Designing a minibinder for an aminomethyltransferase folate-binding domain-containing protein

The surface this binder covers spans several strands of the target, the helices beside them and a loop at the start of the chain, mixing hydrophobic side chains with polar and charged ones. The target is an aminomethyltransferase folate-binding domain-containing protein from Hyphomicrobiales, and the binder is a minibinder of 71 residues. All complexes here are modeled, and the binding outcomes are predicted from them rather than measured.

Target sequence: MRDFPLFPRAALTSARATRFGASLILQPLPEGHVLQVFSAKGMADIRSSLFEISDGTTHAVRAASPGQWFVVGDRPLSAQEFLTIESRLEGRAVLVDQSHGRVRIGVSGSGAEALLAKGTAVDVEERSFKAGQTAMTLVGHISVHLTRVAPDGFEILVLRSFAEDLWNDLNRMSVEFN

Starting binder sequence: GKTTLKDDKGLYAEVKKIKVGDLYLYQVLLFYPDDRENPAAAWRTRKLEHAKFIVKYYMPGIDVDKVDFNL

Predicted complex (target, then binder):
Amino acid sequence: MRDFPLFPRAALTSARATRFGASLILQPLPEGHVLQVFSAKGMADIRSSLFEISDGTTHAVRAASPGQWFVVGDRPLSAQEFLTIESRLEGRAVLVDQSHGRVRIGVSGSGAEALLAKGTAVDVEERSFKAGQTAMTLVGHISVHLTRVAPDGFEILVLRSFAEDLWNDLNRMSVEFN
Amino acid sequence: GKTTLKDDKGLYAEVKKIKVGDLYLYQVLLFYPDDRENPAAAWRTRKLEHAKFIVKYYMPGIDVDKVDFNL
């Protein structure tokens, strides 16, 4: 994967982990890997198979649209590693590598729910949006995939072309937490 | 070689076969009508069949079975 990069620069070249007061951190996450999965028609629950090909982290397998999943991790995959993973799912899913086309942003801290509530219509309170749960939603006007990855932590996936705008929007929304 | 496609909504796709060491992958780039320099999305996959699947999924007006993919 990174042994043949598509883009000469990272999508968020100037972004750094930024703390807003005691309660909120915005963090550009490693580009790592983002695999998009389309399960075959009529296929029963594929989640356990996806976990087996994942890096084994608790929320590596993330539901997206119906019949779609992301498999996400911090470490870049080589071309050979990707091909091996894809072959293990042959006939059960279409697996494509979207690592170059999506950007990962972390939102964490006791203020993370309040921040996201400003930008999305999804009810992100823990009782409504538990760890491991996901949503395809908008933050402001930008389409994202949102996961709660920890009690006070969320991860956003966004198309590369919108990543800098989303990062800037999140920073502007976070100023009140200073 | 590469194959470039445009649908009835003005989306563009570029499909290429790329070589990484001794391995081959298919790469699909999707562009919005107003920006042919910066892909809106990018995929890499093992099989041309999967690249065609991505094109059909995001550009359903393209009949991928009638396209001559010169790759």
């Amino acid at each position: 994967m990174r042994d043949f990069p598509l883009f000469p620069r990272a999508a968020l070249t100037s972004a750094r982990a930024t703390r807003f007061g005691a309660s909120l951190i915005l963090q550009p996450l490693p580009e790592g890997h983002v695999l998009q999965v389309f399960s075959a028609k009529g296929m029963a629950d594929i989640r356990s198979s996806l976990f087996e090909i994942s890096d084994g982290t608790t929320h590596a397998v993330r539901a997206a649209s119906p019949g779609q999943w992301f498999v996400v991790g911090d470490r870049p995959l080589s071309a050979q590693e990707f091909l091996t993973i894809e072959s293990r799912l042959e006939g059960r899913a279409v697996l494509v590598d979207q690592s170059h086309g999506r950007v990962r942003i972390g939102v964490s801290g006791s203020g993370a729910e309040a921040l996201l509530a400003k930008g999305t219509a999804v009810d992100v309170e823990e009782r409504s949006f538990k760890a491991g749960q996901t949503a395809m939603t908008l933050v402001g006007h930008i389409s994202v995939h949102l996961t709660r990855v920890a009690p006070d932590g969320f991860e956003i996936l966004v198309l590369r072309s919108f990543a800098e705008d989303l990062w800037n929007d999140l920073n502007r929304m976070s100023v009140e937490f200073n | 070689g590469k194959t470039t496609l445009k649908d009835d909504k003005g989306l563009y796709a570029e499909v290429k076969k790329i070589k990484v060491g001794d391995l081959y992958l298919y790469q699909v780039l999707l562009f919005y009508p107003d920006d042919r320099e910066n892909p809106a999305a990018a995929w890499r996959t093992r099989k041309l069949e999967h690249a065609k699947f991505i094109v059909k999924y995001y550009m359903p007006g393209i009949d991928v079975d009638k396209v001559d993919f010169n790759l």

Each design is made by editing the current lead, the best binder so far, and is compared with it. The starting binder is the first lead.

If Arg36Tyr is made, would you expect a stronger or weaker binder? Stronger, by prediction. Position 36 lies in a binder loop, where the edit trades a positive charge for a neutral aromatic ring. Neither side chain keeps a lasting contact with the target, so the contacts do not explain the gain. Arg36Tyr is carried forward.

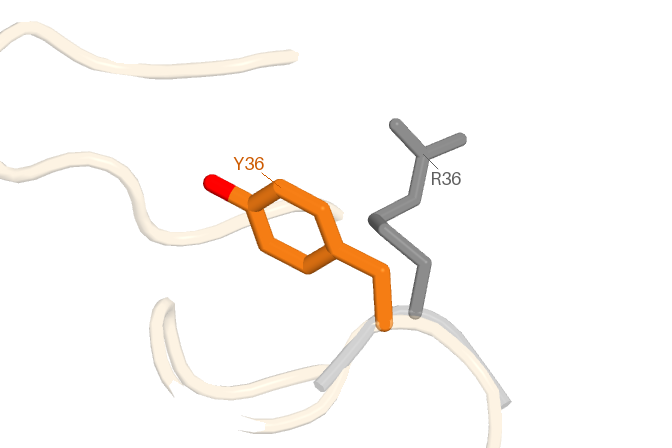
Arg36Tyr, with the old side chain in gray and the new one in orange; target residues, blue in close-ups, are too distant to appear here. Only one of the repeated predictions is pictured each time, with dashes for its possible hydrogen bonds; the text counts only contacts that most of the models share.

Is the binder predicted to be worse than the current lead after Lys47Tyr + Tyr58Gln? Yes, far worse. In the lead, the binder's loop residue Lys47 forms a salt bridge with target Glu90, and its helix residue Tyr58 hydrogen-bonds to target Gln36. The edited binder cannot be placed reliably on the target. Losing the charge at 47 or the long aromatic side chain at 58 could be responsible, but this design cannot separate the two. Both edits are dropped.

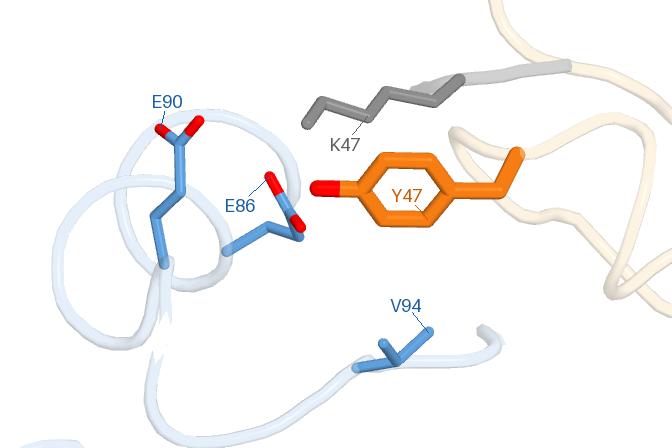
Lys47Tyr with target residues Glu86, Glu90 and Val94.

Does Arg46Thr leave the predicted affinity unchanged? No, it increases. Arg46, in a binder loop, rests against target Leu83 and forms salt bridges with target Glu86 and Glu90. Threonine gives up those bridges but fits against target Phe82, Leu83 and Glu86, hydrogen-bonding to Glu86 through both side chain and backbone. Binder Thr45 also gains a hydrogen bond to that glutamate and binder Lys47 settles against it, while binder Leu25 loses touch with target Leu83. A compact set of hydrogen bonds seems to suit this target helix better than a long, flexible charged side chain. Arg46Thr joins the lead.

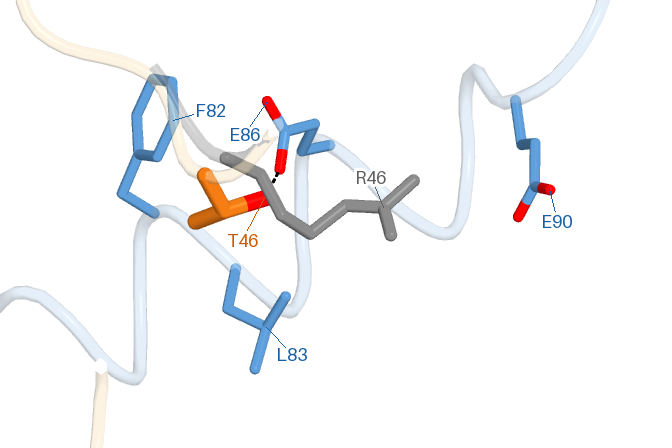
Arg46Thr with target residues Phe82, Leu83, Glu86 and Glu90.

Would you call the result of Ala40Gln + Arg44Phe a stronger or weaker binder? Much weaker, as modeled. Both positions lie on the binder's fourth strand. Ala40 only grazes the target, whereas Gln40 hydrogen-bonds to target Ser161 and meets target Phe162, which loses its contact with binder Tyr32. Phe44 keeps the backbone pairing with target Asp97 but loses the arginine's hydrogen bonds and packing with target Phe4 and His100. That loss is a plausible cause, although the larger residue at 40 may share the blame. Neither edit is kept.

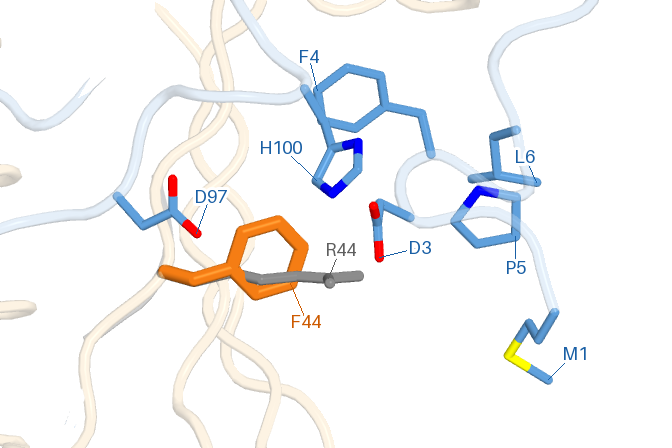
Arg44Phe with nearby target residues, including Phe4, Leu6, Asp97 and His100.

After Lys16Thr + Gly21Glu, is the design a worse binder than the current lead? No, it is predicted to bind about the same. Position 16, on the binder's second strand, has no persistent target contact with either side chain. Loop residue Gly21 has none either, but Glu21 lies against target Ser78 and Ala79 and hydrogen-bonds to the latter's backbone. Binder Ala42 also picks up target Leu6. The added contacts bring no clear benefit, and the lead stays as it is.

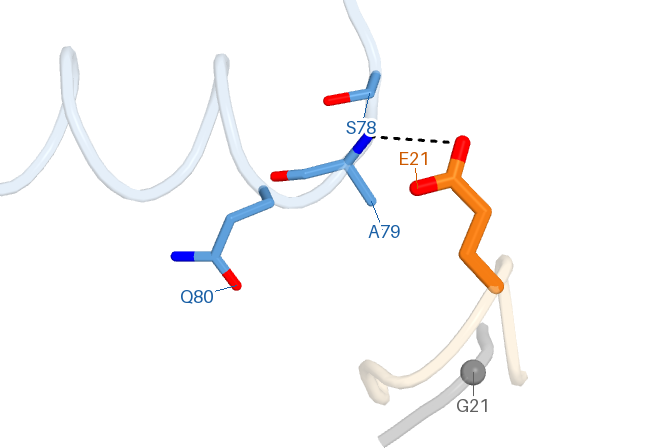
Gly21Glu with target residues Ser78, Ala79 and Gln80.

Does Tyr57Glu leave the computed affinity intact? No, it drops sharply. Tyr57, on the binder's helix, leans on target Phe38 and hydrogen-bonds to target Gln68. Glutamate still reaches Phe38 but loses the hydrogen bond, and a new bond from binder His50 to target Glu86 does not compensate. The likely problem is that a negative charge replaces an aromatic ring beside a hydrophobic side chain. The lead keeps Tyr57.

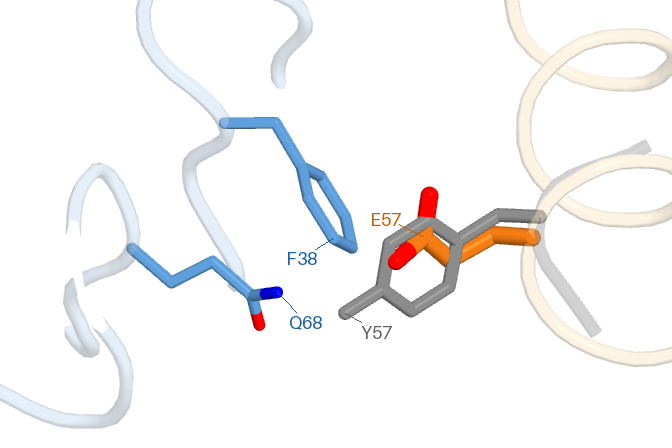
Tyr57Glu with target residues Phe38 and Gln68.

If Thr3Val + Gly21Glu is made, is the result stronger or weaker? Neither; predicted binding is comparable to before. Position 3, on the binder's first strand, does not engage the target before or after. Unlike glycine, Glu21 again touches target Ser78 and bonds to the backbone of target Ala79. Here it also sits against the like-charged target Asp3, which loses its contact with binder Val20. These gains and costs may cancel, and neither edit is adopted.

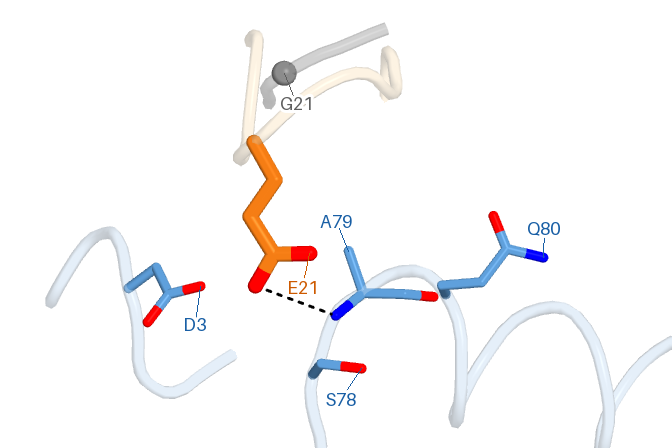
Gly21Glu with target residues Asp3, Ser78, Ala79 and Gln80.

Is the binder worse than the current lead after Lys16Thr alone? No, its modeled binding is about the same. Threonine generally suits a strand, but neither it nor lysine holds on to the target from this position. The lead is unchanged.

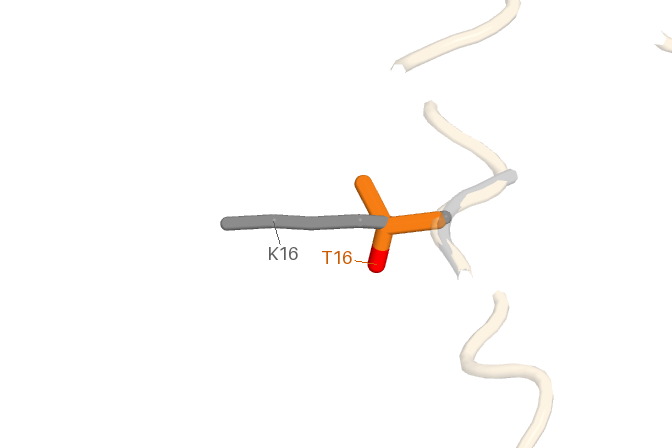
Lys16Thr, with no target residue near enough to be drawn.

Does the binder's affinity survive Asp65Glu? Yes, it is predicted to stay about level. The edit lengthens an acidic side chain by one carbon in a loop near the binder's C-terminus. The charge is preserved and neither version makes a stable target contact, which fits the outcome. Asp65 stays.

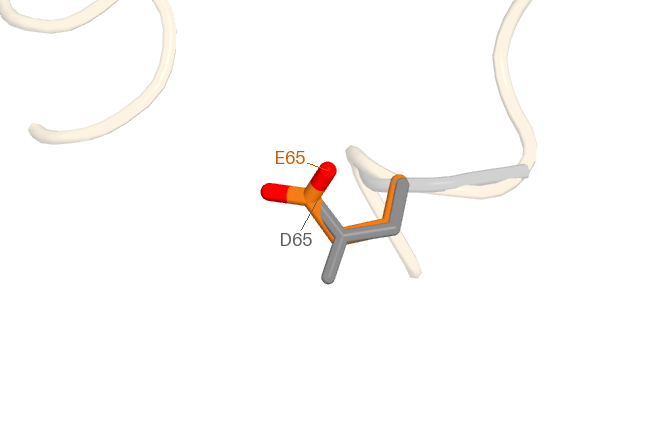
Asp65Glu, with no target residue close enough to show.

Would Asp68Glu give a stronger or weaker binder? Neither; the prediction is comparable to the current lead. This is the same conservative exchange a little farther along the binder, again at a loop position with no regular partner on the target before or after. The edit is set aside.

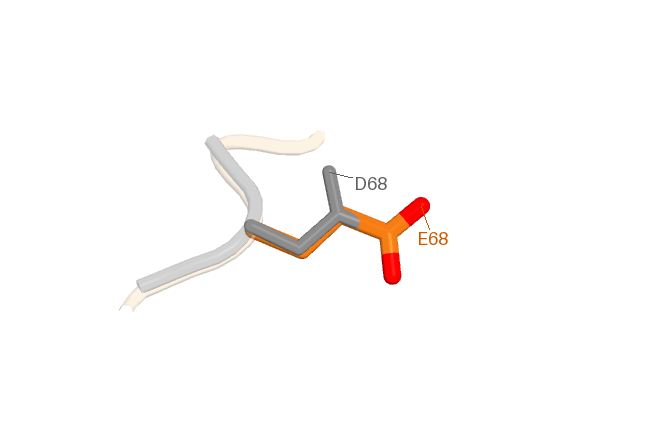
Asp68Glu, with no target residue within drawing range.

Is the design worse than the current lead after Lys16Thr + Ala41Thr? No, it is predicted to bind better. Position 16 still has no lasting contact. On the binder's fourth strand, Ala41 only brushes target Leu159, whereas Thr41 nestles against target Gly101 and Leu159 and hydrogen-bonds to target Gln98 and the Gly101 backbone. Next door, binder Ala40 gains backbone-to-backbone hydrogen bonds with target Arg160 and Ser161. Since Lys16Thr alone makes no clear difference, the gain probably comes from Thr41, whose hydroxyl and methyl groups suit a partly polar, partly hydrophobic spot. Both edits are carried forward.

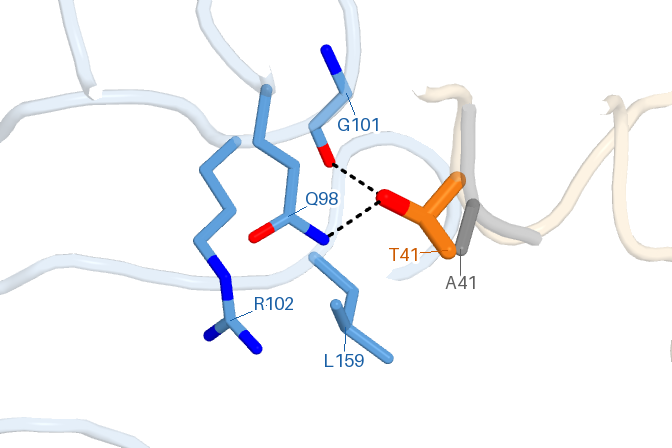
Ala41Thr with target residues Gln98, Gly101, Arg102 and Leu159.

Does Phe53Leu leave the expected affinity intact? Yes, it does. From the binder's helix, leucine covers target Phe38 and Val94 just as phenylalanine does, suggesting that a sizable hydrophobic side chain is enough here. Other contacts shift with no clear net effect: for example, binder His50 replaces binder Thr45 as a hydrogen-bond partner of target Glu86, and binder Arg44 loses touch with target Leu6. The lead retains Phe53.

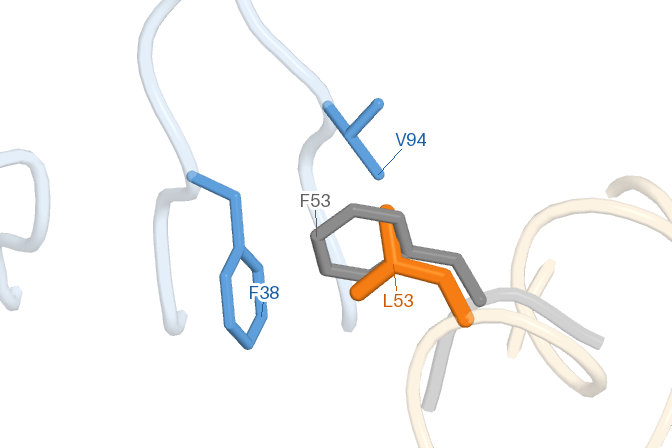
Phe53Leu with target residues Phe38 and Val94.

If Tyr32Phe is made, would you call the binder stronger or weaker? Neither; computed binding is much as before. This binder loop residue lies against target Leu159 and Phe162 with or without its hydroxyl group, so the ring appears to supply the contact. Tyr32 remains in the lead.

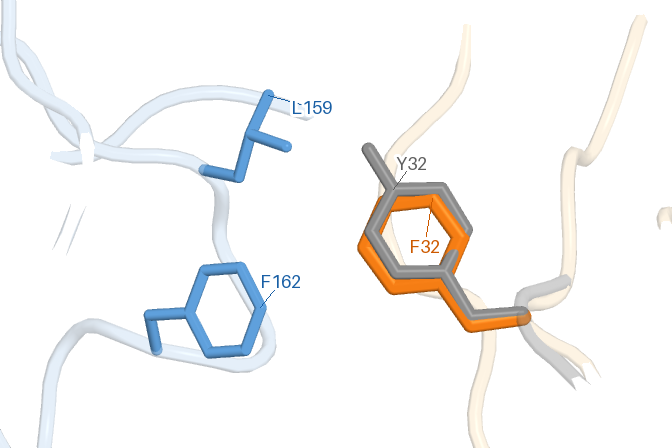
Tyr32Phe with target residues Leu159 and Phe162.

Is the binder expected to be worse than the current lead after Arg44Pro? Yes, by a wide margin. In the lead, binder Arg44 runs alongside target Phe4 and Leu6, hydrogen-bonds to the Phe4 backbone and pairs its own backbone with that of target Asp97. The proline design yields no dependable bound arrangement. Proline lacks both arginine's reach and a backbone amide hydrogen, and it fits poorly in strands, so it may disrupt the fourth strand as well as the side-chain contacts. The edit is discarded.

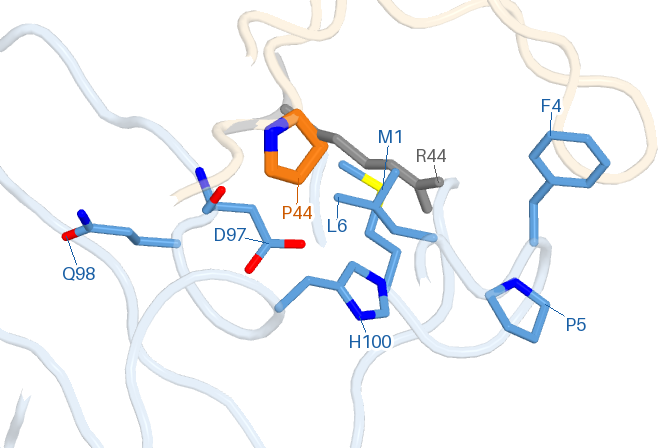
Arg44Pro laid onto the earlier design's pose, with target residues including Phe4, Leu6, Asp97 and His100.

Does Tyr57Phe preserve the binder's predicted affinity? Yes, it stays about the same. Phenylalanine keeps the binder's helix in contact with target Phe38 but cannot form tyrosine's hydrogen bond to target Gln68. Tyr57Glu loses the same bond and fares far worse, so the comparison suggests that the bond is dispensable and an uncharged ring is what counts. With no clear gain, the lead keeps tyrosine.

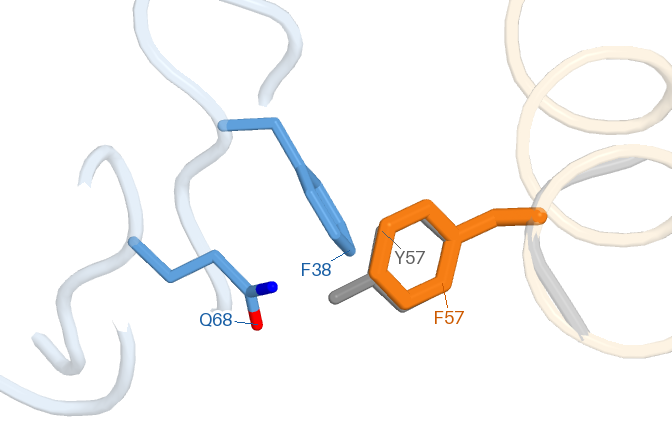
Tyr57Phe with target residues Phe38 and Gln68.

Would you expect Ala40Val to make the binder stronger or weaker? Neither; modeled binding is comparable. On the binder's fourth strand, valine retains alanine's backbone hydrogen bonds to target Arg160 and Ser161 and adds a contact with target Leu159. There seems to be room for a small branched side chain, but little reward for it. The edit is not taken up.

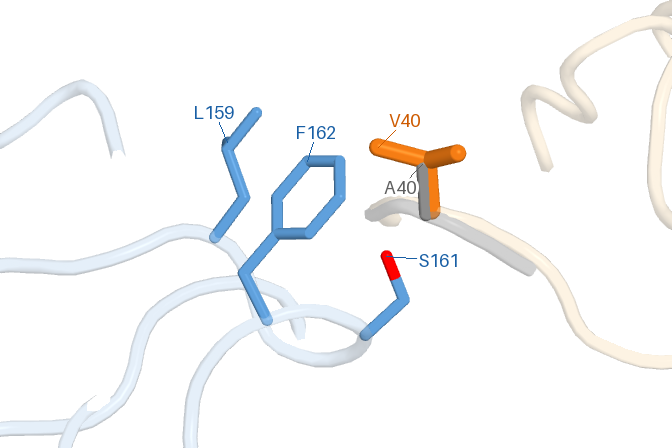
Ala40Val with target residues Leu159, Ser161 and Phe162.

After Leu25Phe + Ile54Val, does the design bind worse than the current lead? No, the prediction is about the same. On the binder's third strand, Leu25 touches target Met1, while the larger Phe25 meets target Ala79 and Phe82 instead. On the binder's helix, shortening Ile54 to valine keeps target Val96 but loses target Phe38. Binder Thr45 also gains contact with target Val96, and binder His50 bonds to the backbone of target Leu95. The edits may each be neutral or may offset one another, and neither is kept.

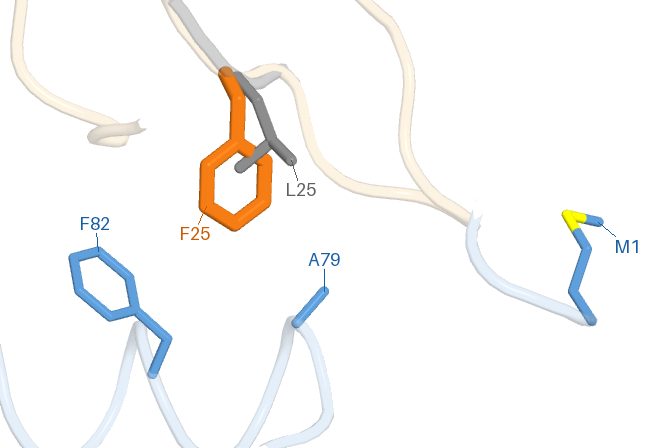
Leu25Phe with target residues Met1, Ala79 and Phe82.

Does Lys47Asp leave the modeled affinity intact? No, it falls steeply. Lys47, in a binder loop, rests against target Glu86 and forms a salt bridge with target Glu90. With aspartate there, no trustworthy complex emerges. The likely reason is that the edit removes the bridge and brings a negative charge toward two glutamates. The poor result of Lys47Tyr + Tyr58Gln also fits a need for positive charge here. Lys47 stays.

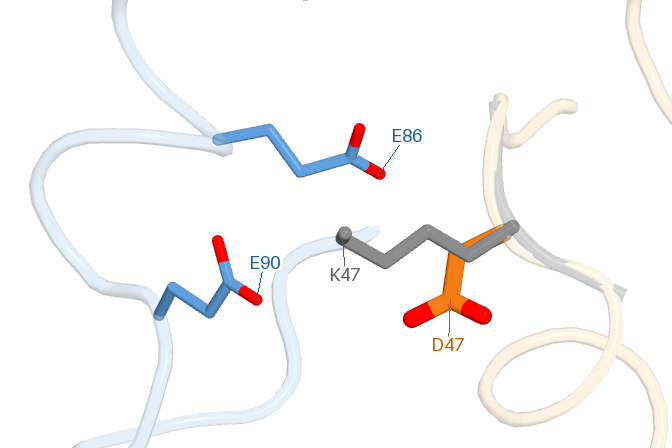
Lys47Asp laid onto the earlier design's pose, with target residues Glu86 and Glu90.

The best design overall carries Lys16Thr + Arg36Tyr + Ala41Thr + Arg46Thr. It is predicted to bind far better than the starting binder, and its interface is modeled with confidence.

Final binder sequence: GKTTLKDDKGLYAEVTKIKVGDLYLYQVLLFYPDDYENPATAWRTTKLEHAKFIVKYYMPGIDVDKVDFNL

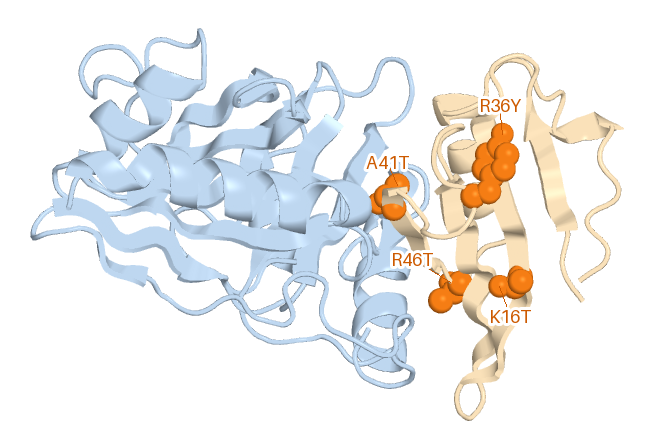
The whole final complex, with the target in pale blue, the binder in pale orange and the side chains that differ from the start as orange spheres.

Against this target, the predictions favor an interface built around the binder's fourth strand and the loop after it. Threonine at binder position 41 hydrogen-bonds to target Gln98 and Gly101, next to a small residue at 40, alanine or valine, whose backbone pairs with target Arg160 and Ser161. Arginine at 44 links the target's N-terminal loop with its Asp97. At the target's acidic patch, the favored pairing is threonine at 46 for hydrogen bonds to Glu86 and lysine at 47 for a salt bridge to Glu90.

Around this core, the predictions favor keeping hydrophobic cover. Target Phe38 accepts phenylalanine or leucine at binder position 53 and tyrosine or phenylalanine at 57, and either of those two rings serves at 32 against target Leu159 and Phe162. Tyrosine is also preferred to arginine at binder position 36, for reasons the contacts do not reveal.

The predictions argue against an acidic residue at binder position 47 or 57 and against proline at 44, and every design that gives up binder Arg44 or Lys47 fares far worse. They offer little reward for extra contacts from glutamate at 21 or for conservative exchanges near the binder's C-terminus.